Predicted binding at the epimerase site: a residue-by-residue account

Target, dTDP-4-dehydrorhamnose 3,5-epimerase from Leptospira (possibly one domain of it): MILKAFDEIQDITVTSLSIIKGLKGDVRHAMKRSDPNFISFGEAYFSTIKRGEIKGWKKHNRATLNLTLAFGEVIFFAYDDRRSSRTYGSLSKIVISLENYKRLTIGPGIWVAFYGSEELNAILNICDLEHDPSEAENREMGDELLPDLRRFI
Starting binder, a 64-residue minibinder: MSALERRYGRRRLRRLLRSAARQAIRSKSSPRILRLGRRYAAGRPLTEAEQEELVAWLYQATRI

The two are predicted to dock like this:
């Protein structure tokens, strides 16, 4: 099922973020420890993606992700294959840009992918845990058990 | 003890290599990574450089 709102997927929160404009450039809020969906700080990193590329599918079984846009425009996709979830089998997307500037908080066990709309795009991921690759999963587009996003772009 | 064993510990390195091999095969990664993963899963030895390559790939593949 394709859901219209990204945060209709169980354990996803979408938070509007501030952009403070200035003559020399703007300040784009990412996250405060006082934000209600903050859990802890594990690690943070930037991930880049070129125009037309798709990264995913990726799943973190313990970490909570906090994704925001550093620059460009990115289409984020989430797929919920957790059998106990109220939104089992659901797919949704959200376009993040300076005109729709938000933080995506994505709980454990949800498949994430993203697509780069501009020549170069970057996201900031702020995780509650340090990355542990042995408890994370990766699948290529075209995997039989996951949606093929090339049909939705 | 190799440099990788000093960095991760022998037990953790073995766990990382098992995970990398499994994920390389399941994800049908690039021909190079897939070959390393299959070789490791079959119990064939990897050089230290090949182990480092497979582990580095795992970190790249499993981060957003």
């Amino acid at each position: 099922m394709i859901l219209k709102a990204f945060d209709e997927i169980q354990d996803i929160t979408v938070t509007s973020l501030s952009i403070i404009k200035g003559l020399k450039g703007d300040v784009r809020h990412a996250m405060k420890r006082s934000d209600p969906n903050f859990i802890s700080f594990g690690e943070a990193y930037f991930s880049t993606i070129k125009r037309g590329e798709i990264k995913g599918w990726k799943k973190h079984n313990r970490a909570t992700l906090n994704l925001t846009l550093a620059f460009g425009e990115v289409i984020f996709f989430a797929y919920d294959d957790r059998r106990s979830s109220r939104t089992y089998g659901s797919l949704s997307k959200i376009v993040i840009s300076l005109e729709n500037y938000k933080r995506l908080t994505i709980g454990p066990g949800i498949w994430v992918a993203f697509y780069g709309s501009e020549e170069l795009n970057a996201i900031l991921n702020i995780c509650d845990l340090e990355h542990d690759p042995s408890e994370a999963e990766n699948r290529e587009m075209g995997d039989e058990l996951l949606p093929d996003l090339r049909r939705f772009i | 003890m190799s440099a990788l064993e000093r960095r991760y510990g022998r037990r953790r390195l073995r766990r990382l290599l098992r995970s990398a091999a499994r994920q390389a095969i399941r994800s049908k990664s690039s021909p190079r990574i897939l070959r390393l993963g299959r070789r490791y899963a079959a119990g064939r030895p990897l050089t230290e450089a090949e182990q480092e390559e497979l582990v580095a790939w795992l970190y790249q593949a499993t981060r957003i």

The target enzyme takes part in making dTDP-rhamnose, a bacterial sugar building block. The site has two parts. One is a group of strands with a greasy patch (Leu65, Leu67, Val112, Phe114) bordered by Glu43, Tyr45, Lys58 and His60. The other runs from His131 to Leu145, and is rich in acids: Asp132, Glu137, Glu140, Asp143 and Glu144. The starting binder laid helix 2 and the loop after it along the second part, while the end of helix 4 and the C-terminal tail reached the first. None of these proteins was made or assayed; structures and binding effects alike are computed.

Step 1. The replacements were Gln23 to Glu and Ser27 to Ile. In the starting binder, the Gln23 side chain hydrogen-bonded to the target's backbone at Pro133, Ala136 and Asn138; Ser27, in the loop, made only slight contact. Predicted binding was essentially unchanged, and the starting design remained the running best. Glu23 lost those hydrogen bonds and Ile27 gained little, but binder Arg12 formed a salt bridge with target Asp132, which may have offset the loss.

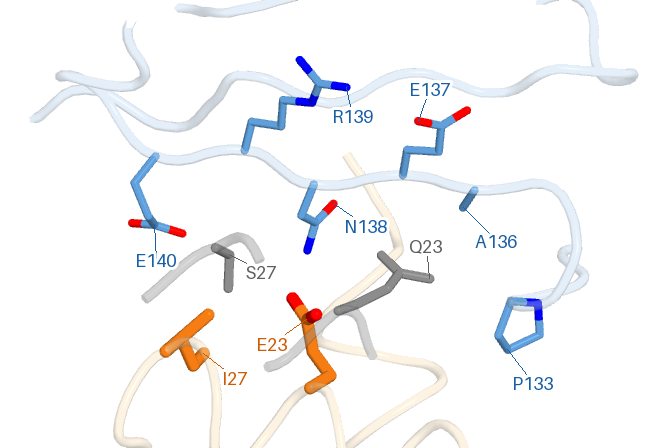
Gln23 to Glu and Ser27 to Ile, with the old side chains in gray, the new in orange and target residues including Pro133, Ala136 and Asn138 in blue. The close-ups each come from a single predicted structure, whose polar contacts are dashed; the discussion ignores those that don't recur across predictions.

Step 2. Three replacements came together: Arg26 to Lys, Arg63 to His and Ile64 to Tyr. Arg26 paired with target Glu137, Arg63 with target Glu43, and Ile64 filled the greasy patch. The new design was neither better nor worse by the score, so the running best stood. Lys26 kept its salt bridge. His63 gave up Glu43 for a hydrogen bond to His131, and Tyr64 bonded to the backbone of His60 but lost contact with Leu67 and Phe114. Polar gains probably balanced greasy losses.

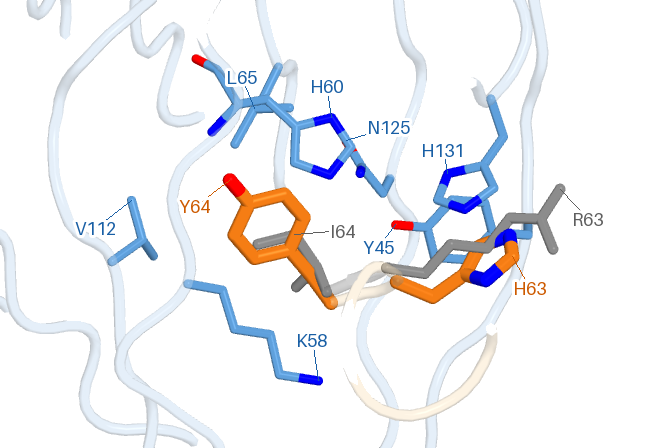
Ile64 to Tyr and Arg63 to His, shown with target residues including Lys58, His60, Leu65 and His131.

Step 3. Ser27 to Trp was combined with Thr62 to Tyr. Ser27 had little contact; Thr62, near the end of helix 4, hydrogen-bonded to target His131 and rested against Pro133 and Ala136. This was a far poorer predicted binder and was dropped. The model could not place it reliably, so there are no contacts to read. Two much larger side chains may simply not have fitted, though the pair cannot be separated.

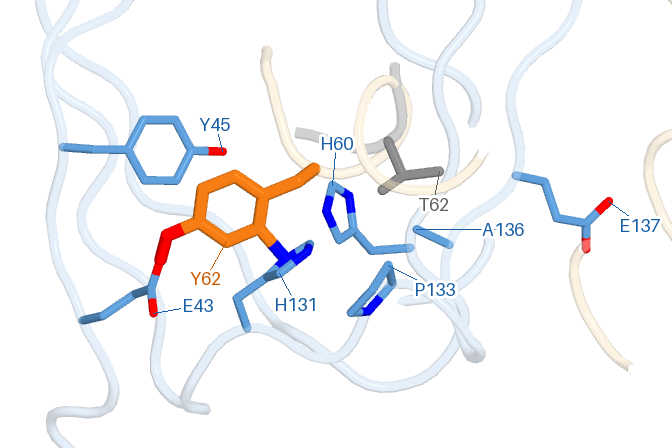
Thr62 to Tyr, shown with target residues including His60, His131, Pro133 and Ala136.

Step 4. Next came Leu58 to Ile and Tyr59 to Lys. Both old residues sat on helix 4, Leu58 against target Pro133 and Tyr59 against His131 and Pro133. By the score, the result was level with the running best, which was kept. Ile58 and Lys59 each made only weak contact, and the contacts do not explain why this thinning cost nothing.

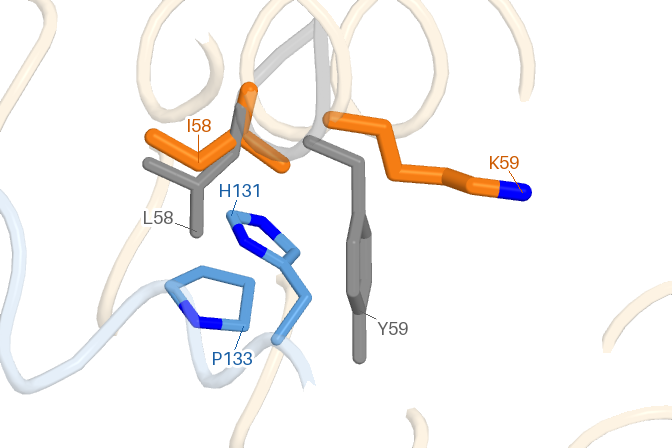
Tyr59 to Lys and Leu58 to Ile, shown with target His131 and Pro133.

Step 5. The replacements were Lys28 to His, Thr62 to Lys and Arg63 to Tyr. Lys28 had brushed target Glu140, Thr62 had bonded to His131, and Arg63 had paired with Glu43. Predicted binding was weaker, and the change was not carried forward. Tyr63 hydrogen-bonded to Glu43 and still covered Tyr45 and His131. Lys62 lost the bond to His131, while Gln23 lost two of its backbone partners. The loss at position 62 may have mattered, but three replacements were made at once.

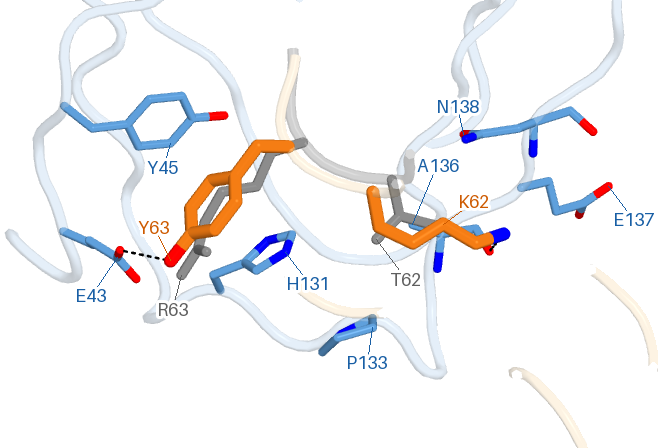
Thr62 to Lys and Arg63 to Tyr, shown with target residues including Glu43, Tyr45, His131 and Ala136.

Step 6. Gln60 to Met accompanied Arg63 to Asn. Gln60 met target Lys58 only through its own backbone, whereas Arg63 held Glu43 by charge. No real difference in predicted binding followed, and the starting design was still the running best. Met60 kept the backbone bond. Asn63 lost Glu43 but hydrogen-bonded to Tyr45 and His131, a plausible polar substitute.

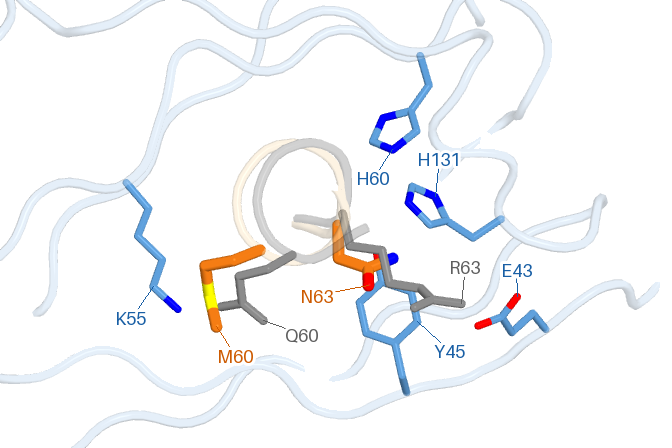
Arg63 to Asn and Gln60 to Met, shown with target residues including Glu43, Tyr45 and His131.

Step 7. Arg26 to Lys, Ser27 to Thr and Arg63 to Leu were tried together. The two arginines paired with target Glu137 and Glu43, and Ser27 made slight contact. Again the score barely moved, and the design was not adopted. Lys26 preserved its salt bridge, Thr27 settled against Asn138, and Leu63 kept the contacts with Tyr45 and His131 without any bond to Glu43. The charge at position 63 was apparently dispensable in this setting.

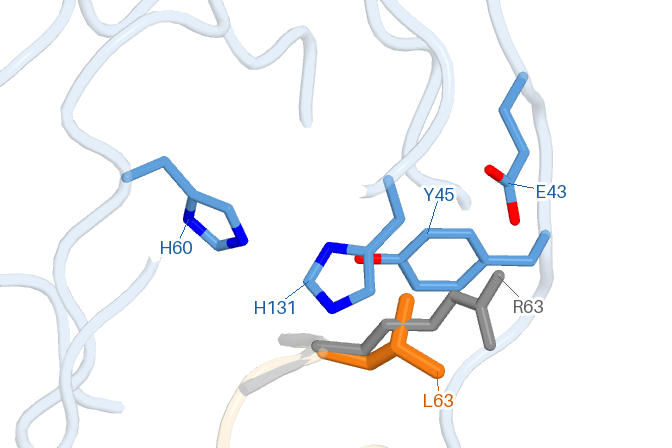
Arg63 to Leu, shown with target Glu43, Tyr45, His60 and His131.

Step 8. Here Arg63 to Tyr was paired with Ile64 to Met. Arg63 made the salt bridge with target Glu43; Ile64 lay in the greasy patch, its backbone bonded to Tyr45 and Ser47. The pair was a better predicted binder and became the running best. Tyr63 hydrogen-bonded to Glu43 and rested on it as well as on Tyr45 and His131. Met64 kept every earlier contact and added Lys58. A long, greasy side chain probably suits this patch, though the gain belongs to the pair.

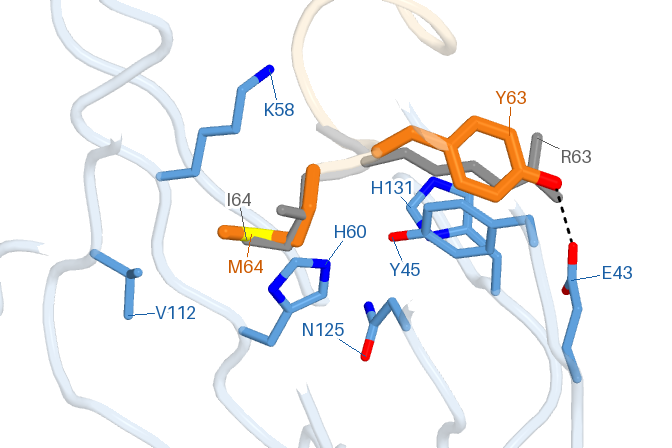
Ile64 to Met and Arg63 to Tyr, shown with target residues including Glu43, Tyr45, Lys58 and His60.

Step 9. On that design, Ser27 to His, Ser29 to His and Leu58 to Val were made. Ser27 touched target Asn138, Ser29 had no lasting contact, and Leu58 lay on Pro133. The triple change was superior by the score and became the running best. His27 hydrogen-bonded to Asn138 and His29 to Glu140, while Val58 still covered Pro133. Elsewhere, Arg15 now paired with Asp132. Polar side chains facing a polar, acidic stretch offer a likely reason, with the share of each unknown.

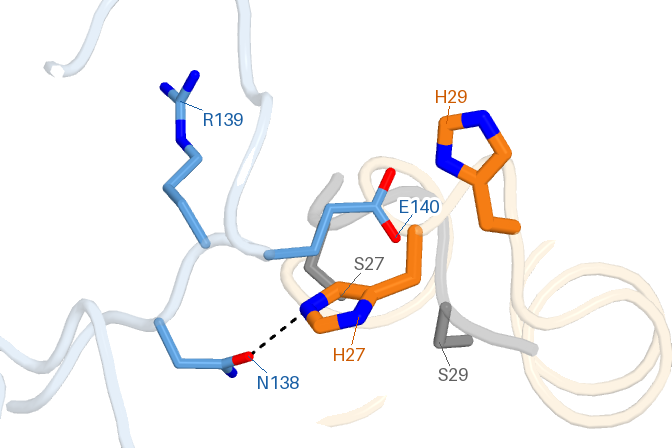
Ser27 to His and Ser29 to His, shown with target Asn138, Arg139 and Glu140.

Step 10. The replacements were Arg15 to Ser, Gln23 to Lys and Lys28 to Arg. Arg15 had its salt bridge with target Asp132, Gln23 its set of hydrogen bonds, and Lys28 a backbone bond to Glu140. The outcome was inferior by the score, leaving the step 9 design in place. Ser15 and Arg28 had no steady contacts, and Lys23 lost its bonds to Asn138. Losing the positive charge opposite Asp132 may have contributed.

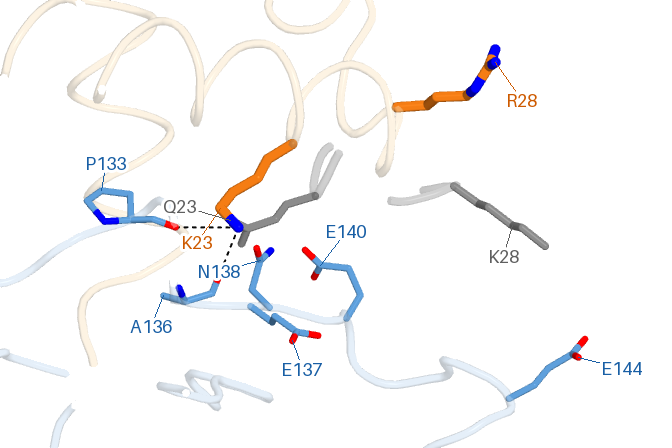
Gln23 to Lys and Lys28 to Arg, shown with target residues including Pro133, Ala136, Asn138 and Glu140.

Step 11. Tyr59 to Lys returned, now with Ala61 to Glu. Tyr59 covered target His131 and Pro133; Ala61 lay against Asn138 and bonded through its backbone to Lys58. Predicted binding was far weaker, and the running best did not change. Lys59 made only light contact, and Glu61 kept backbone bonds but no longer rested on Asn138. Since Lys59 had been tolerated in step 4, the larger, charged Glu61 is a suspect, not a proven cause.

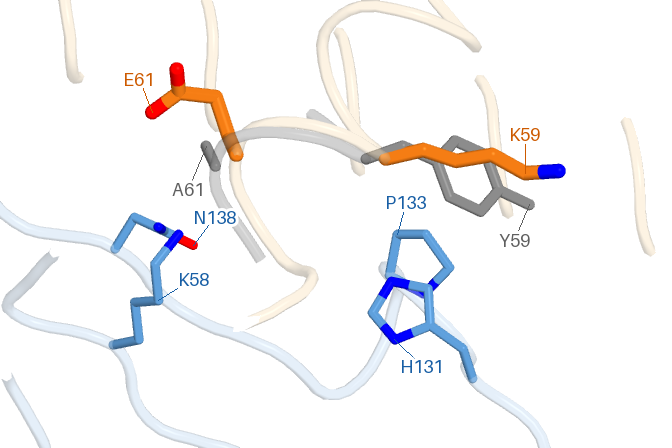
Ala61 to Glu and Tyr59 to Lys, shown with target Lys58, His131, Pro133 and Asn138.

Step 12. Ala61 to Asp was joined by Thr62 to Asp. These neighbors touched target Asn138 on one side and His131, Pro133 and Ala136 on the other. The design was a far poorer predicted binder and was set aside. No reliable placement emerged, so contacts cannot be compared; two added negative charges in a close-fitting stretch may be to blame.

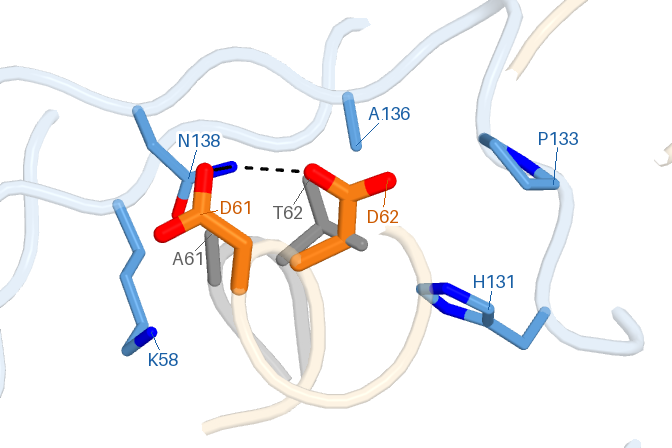
Thr62 to Asp and Ala61 to Asp, shown with target residues including Lys58, His131, Pro133 and Asn138.

Step 13. In the loop, His27 to Phe and Lys28 to Phe were made together. His27 hydrogen-bonded to target Asn138, and the backbone of Lys28 bonded to Glu140. By the score this was inferior, and the running best was retained. Phe27 touched Asn138, Arg139 and Glu140, and Phe28 kept the backbone bond. Contact was thus not lacking; what Phe27 could not replace was the side-chain hydrogen bond, a possible reason.

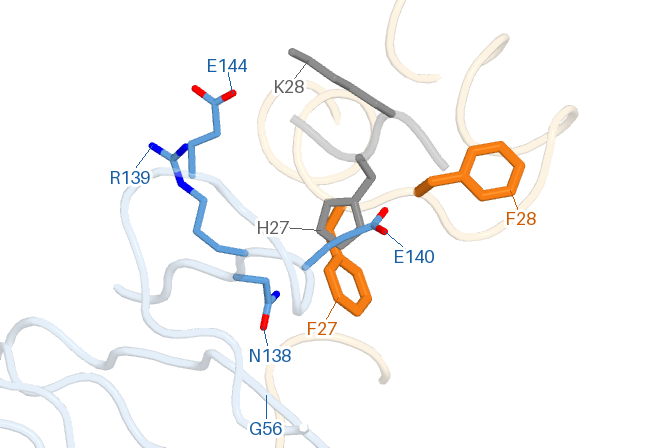
His27 to Phe and Lys28 to Phe, shown with target residues including Asn138, Arg139, Glu140 and Glu144.

Step 14. Three replacements fell near the C-terminus: Tyr59 to Arg, Gln60 to Lys and Met64 to Phe. Tyr59 covered target His131 and Pro133, Gln60 bonded through its backbone to Lys58, and Met64 filled the greasy patch. The combination proved far inferior by the score and was not kept. Arg59 made light contact, Lys60 lost its backbone bond, and Phe64 no longer touched Tyr45 or Leu67. Placing Lys60 near the target's Lys58 may have added repulsion, but the three effects are entangled.

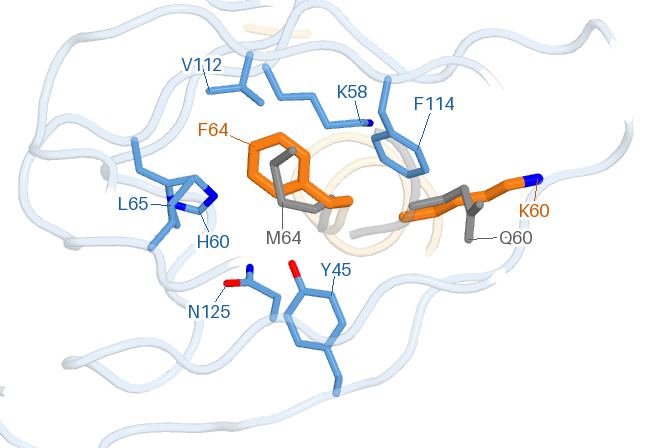
Met64 to Phe and Gln60 to Lys, shown with target residues including Tyr45, Lys58, Leu65 and Phe114.

Step 15. Ser19 to Val and Arg26 to Gln altered helix 2. Ser19 hydrogen-bonded to the backbone of target Pro133; Arg26 lay on Arg139, a like charge. Predicted binding held level, so the step 9 design stayed the running best. Val19 covered Pro133 and Ser134, while Gln26 hydrogen-bonded to Arg139. Relief of the like charges may have made up for small losses nearby.

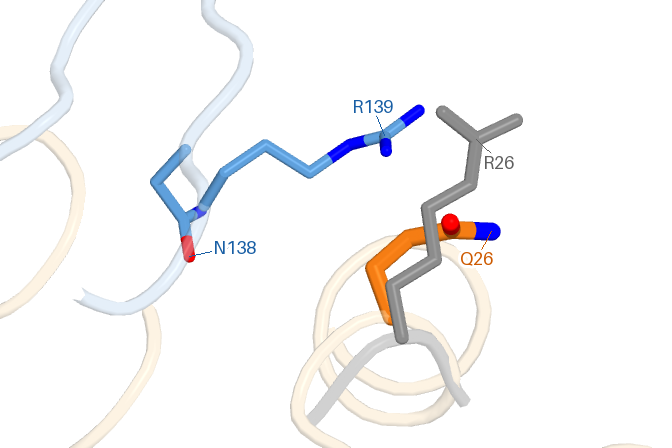
Arg26 to Gln, shown with target Asn138 and Arg139.

Step 16. Gln23 to Asp was made with Leu34 to Met. Gln23 bonded to target Asn138 and to the backbone of Pro133 and Ala136; Leu34, on helix 3, touched nothing on the target. This version was a better predicted binder and took over as the running best. Asp23 kept its bonds to Asn138, despite sitting near the like-charged Glu137. Arg22 gained a bond to the backbone of Ala136, and Arg26 a salt bridge with Asp143. That new charge pairing may have helped; Met34 still had no contact.

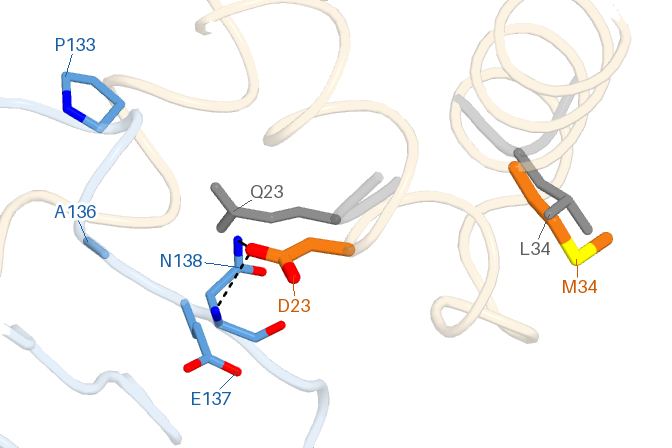
Gln23 to Asp and Leu34 to Met, shown with target Pro133, Ala136, Glu137 and Asn138.

Step 17. The replacements were Leu16 to Phe and Lys28 to Gln. Leu16 rested on target Pro133, and Lys28 now held both a backbone bond to Glu140 and a salt bridge with Glu144. Predicted binding fell sharply, and the step 16 design remained the running best. Phe16 still covered Pro133, but Gln28 had no steady contact, and Arg26 lost Asp143. Removing the positive charge opposite Glu144 is a likely contributor, though Phe16 cannot be cleared.

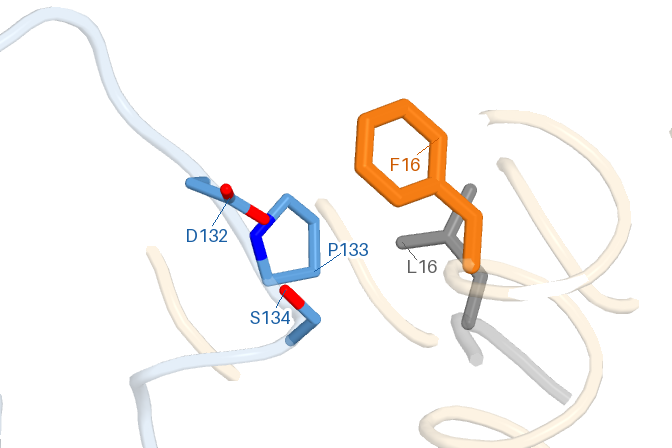
Leu16 to Phe, shown with target Asp132, Pro133 and Ser134.

Step 18. Arg12 to Lys came with Ala61 to Ser. Arg12 only grazed target His131, Asp132 and Pro133, whereas Ala61 lay against Asn138. The result was a far poorer predicted binder and was rejected. Lys12 lost its light contacts, Ser61 made backbone bonds to Lys58 and Asn138, and Asp23 lost its bonds to Asn138. These modest shifts do not account for so large a drop.

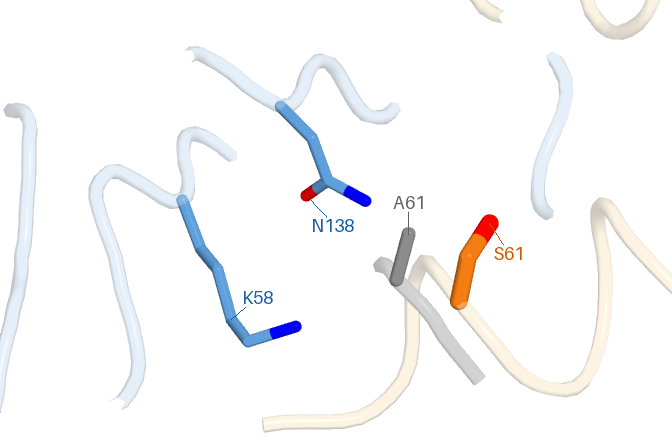
Ala61 to Ser, shown with target Lys58 and Asn138.

Step 19. Arg12 to Gln was tested with Asp23 to Glu. Arg12 had its slight contacts, and Asp23 its bonds to target Asn138. By the score the design was far inferior, so the step 16 design was kept. Gln12 had no steady contact. Glu23 paired with Arg139 but lost its side-chain bond to Asn138, and Arg26 again lost Asp143. The longer acid may disturb this corner, but the loss of positive charge at position 12 could matter too.

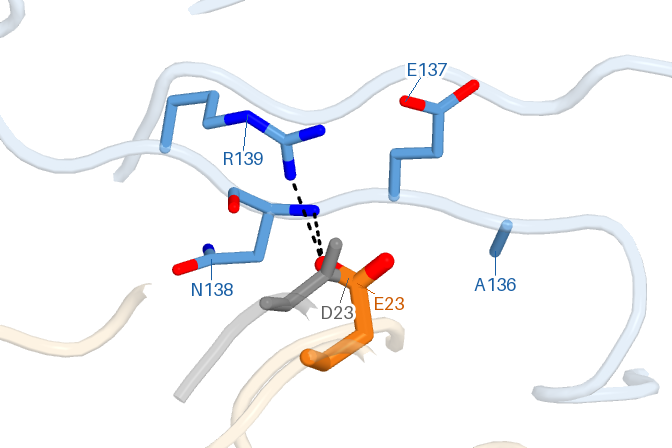
Asp23 to Glu, shown with target Ala136, Glu137, Asn138 and Arg139.

The step 16 design was therefore the overall best, and a far better predicted binder than the start. It carries Asp23, His27, His29, Met34, Val58, Tyr63 and Met64.

Final binder: MSALERRYGRRRLRRLLRSAARDAIRHKHSPRIMRLGRRYAAGRPLTEAEQEELVAWVYQATYM

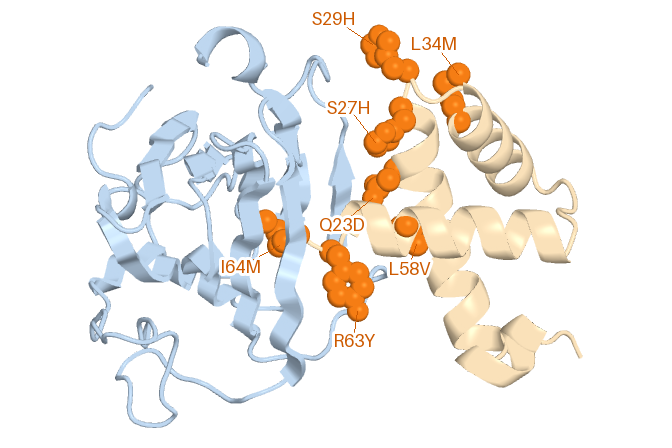
The whole final complex, with the target in pale blue, the binder in pale orange and the side chains that differ from the start as orange spheres.

What this target wants from a binder, as far as the predictions go, is a greasy tail at one end and a polar, partly positive surface at the other. At position 64 they favor Met over the target's Leu65, Leu67, Val112 and Phe114; Tyr brought no gain there, and Phe appeared only in a failing triple. Position 63 is tolerant: Arg, His, Asn and Leu scored alike, and Tyr, beside Met64, was part of an improvement.

On helix 4, the predictions favor small Ala61 and Thr62. Every replacement at either position came with a loss, although always alongside other changes. Val58 is suitable against Pro133, and Tyr59 is the safer choice, since Lys was tolerated once but not later.

Along the acidic stretch, they favor His27 and His29, with Lys28 between them; all four replacements of Lys28 accompanied losses. Asp23 is favored in the final setting, while position 26 accepted Lys or Gln in earlier ones. Arg12, Arg15 and Leu16 are best left alone, with the caveat that none was tested singly. The things to avoid are bulk or acid at 61 and 62, and the loss of positive charge facing the target's acids.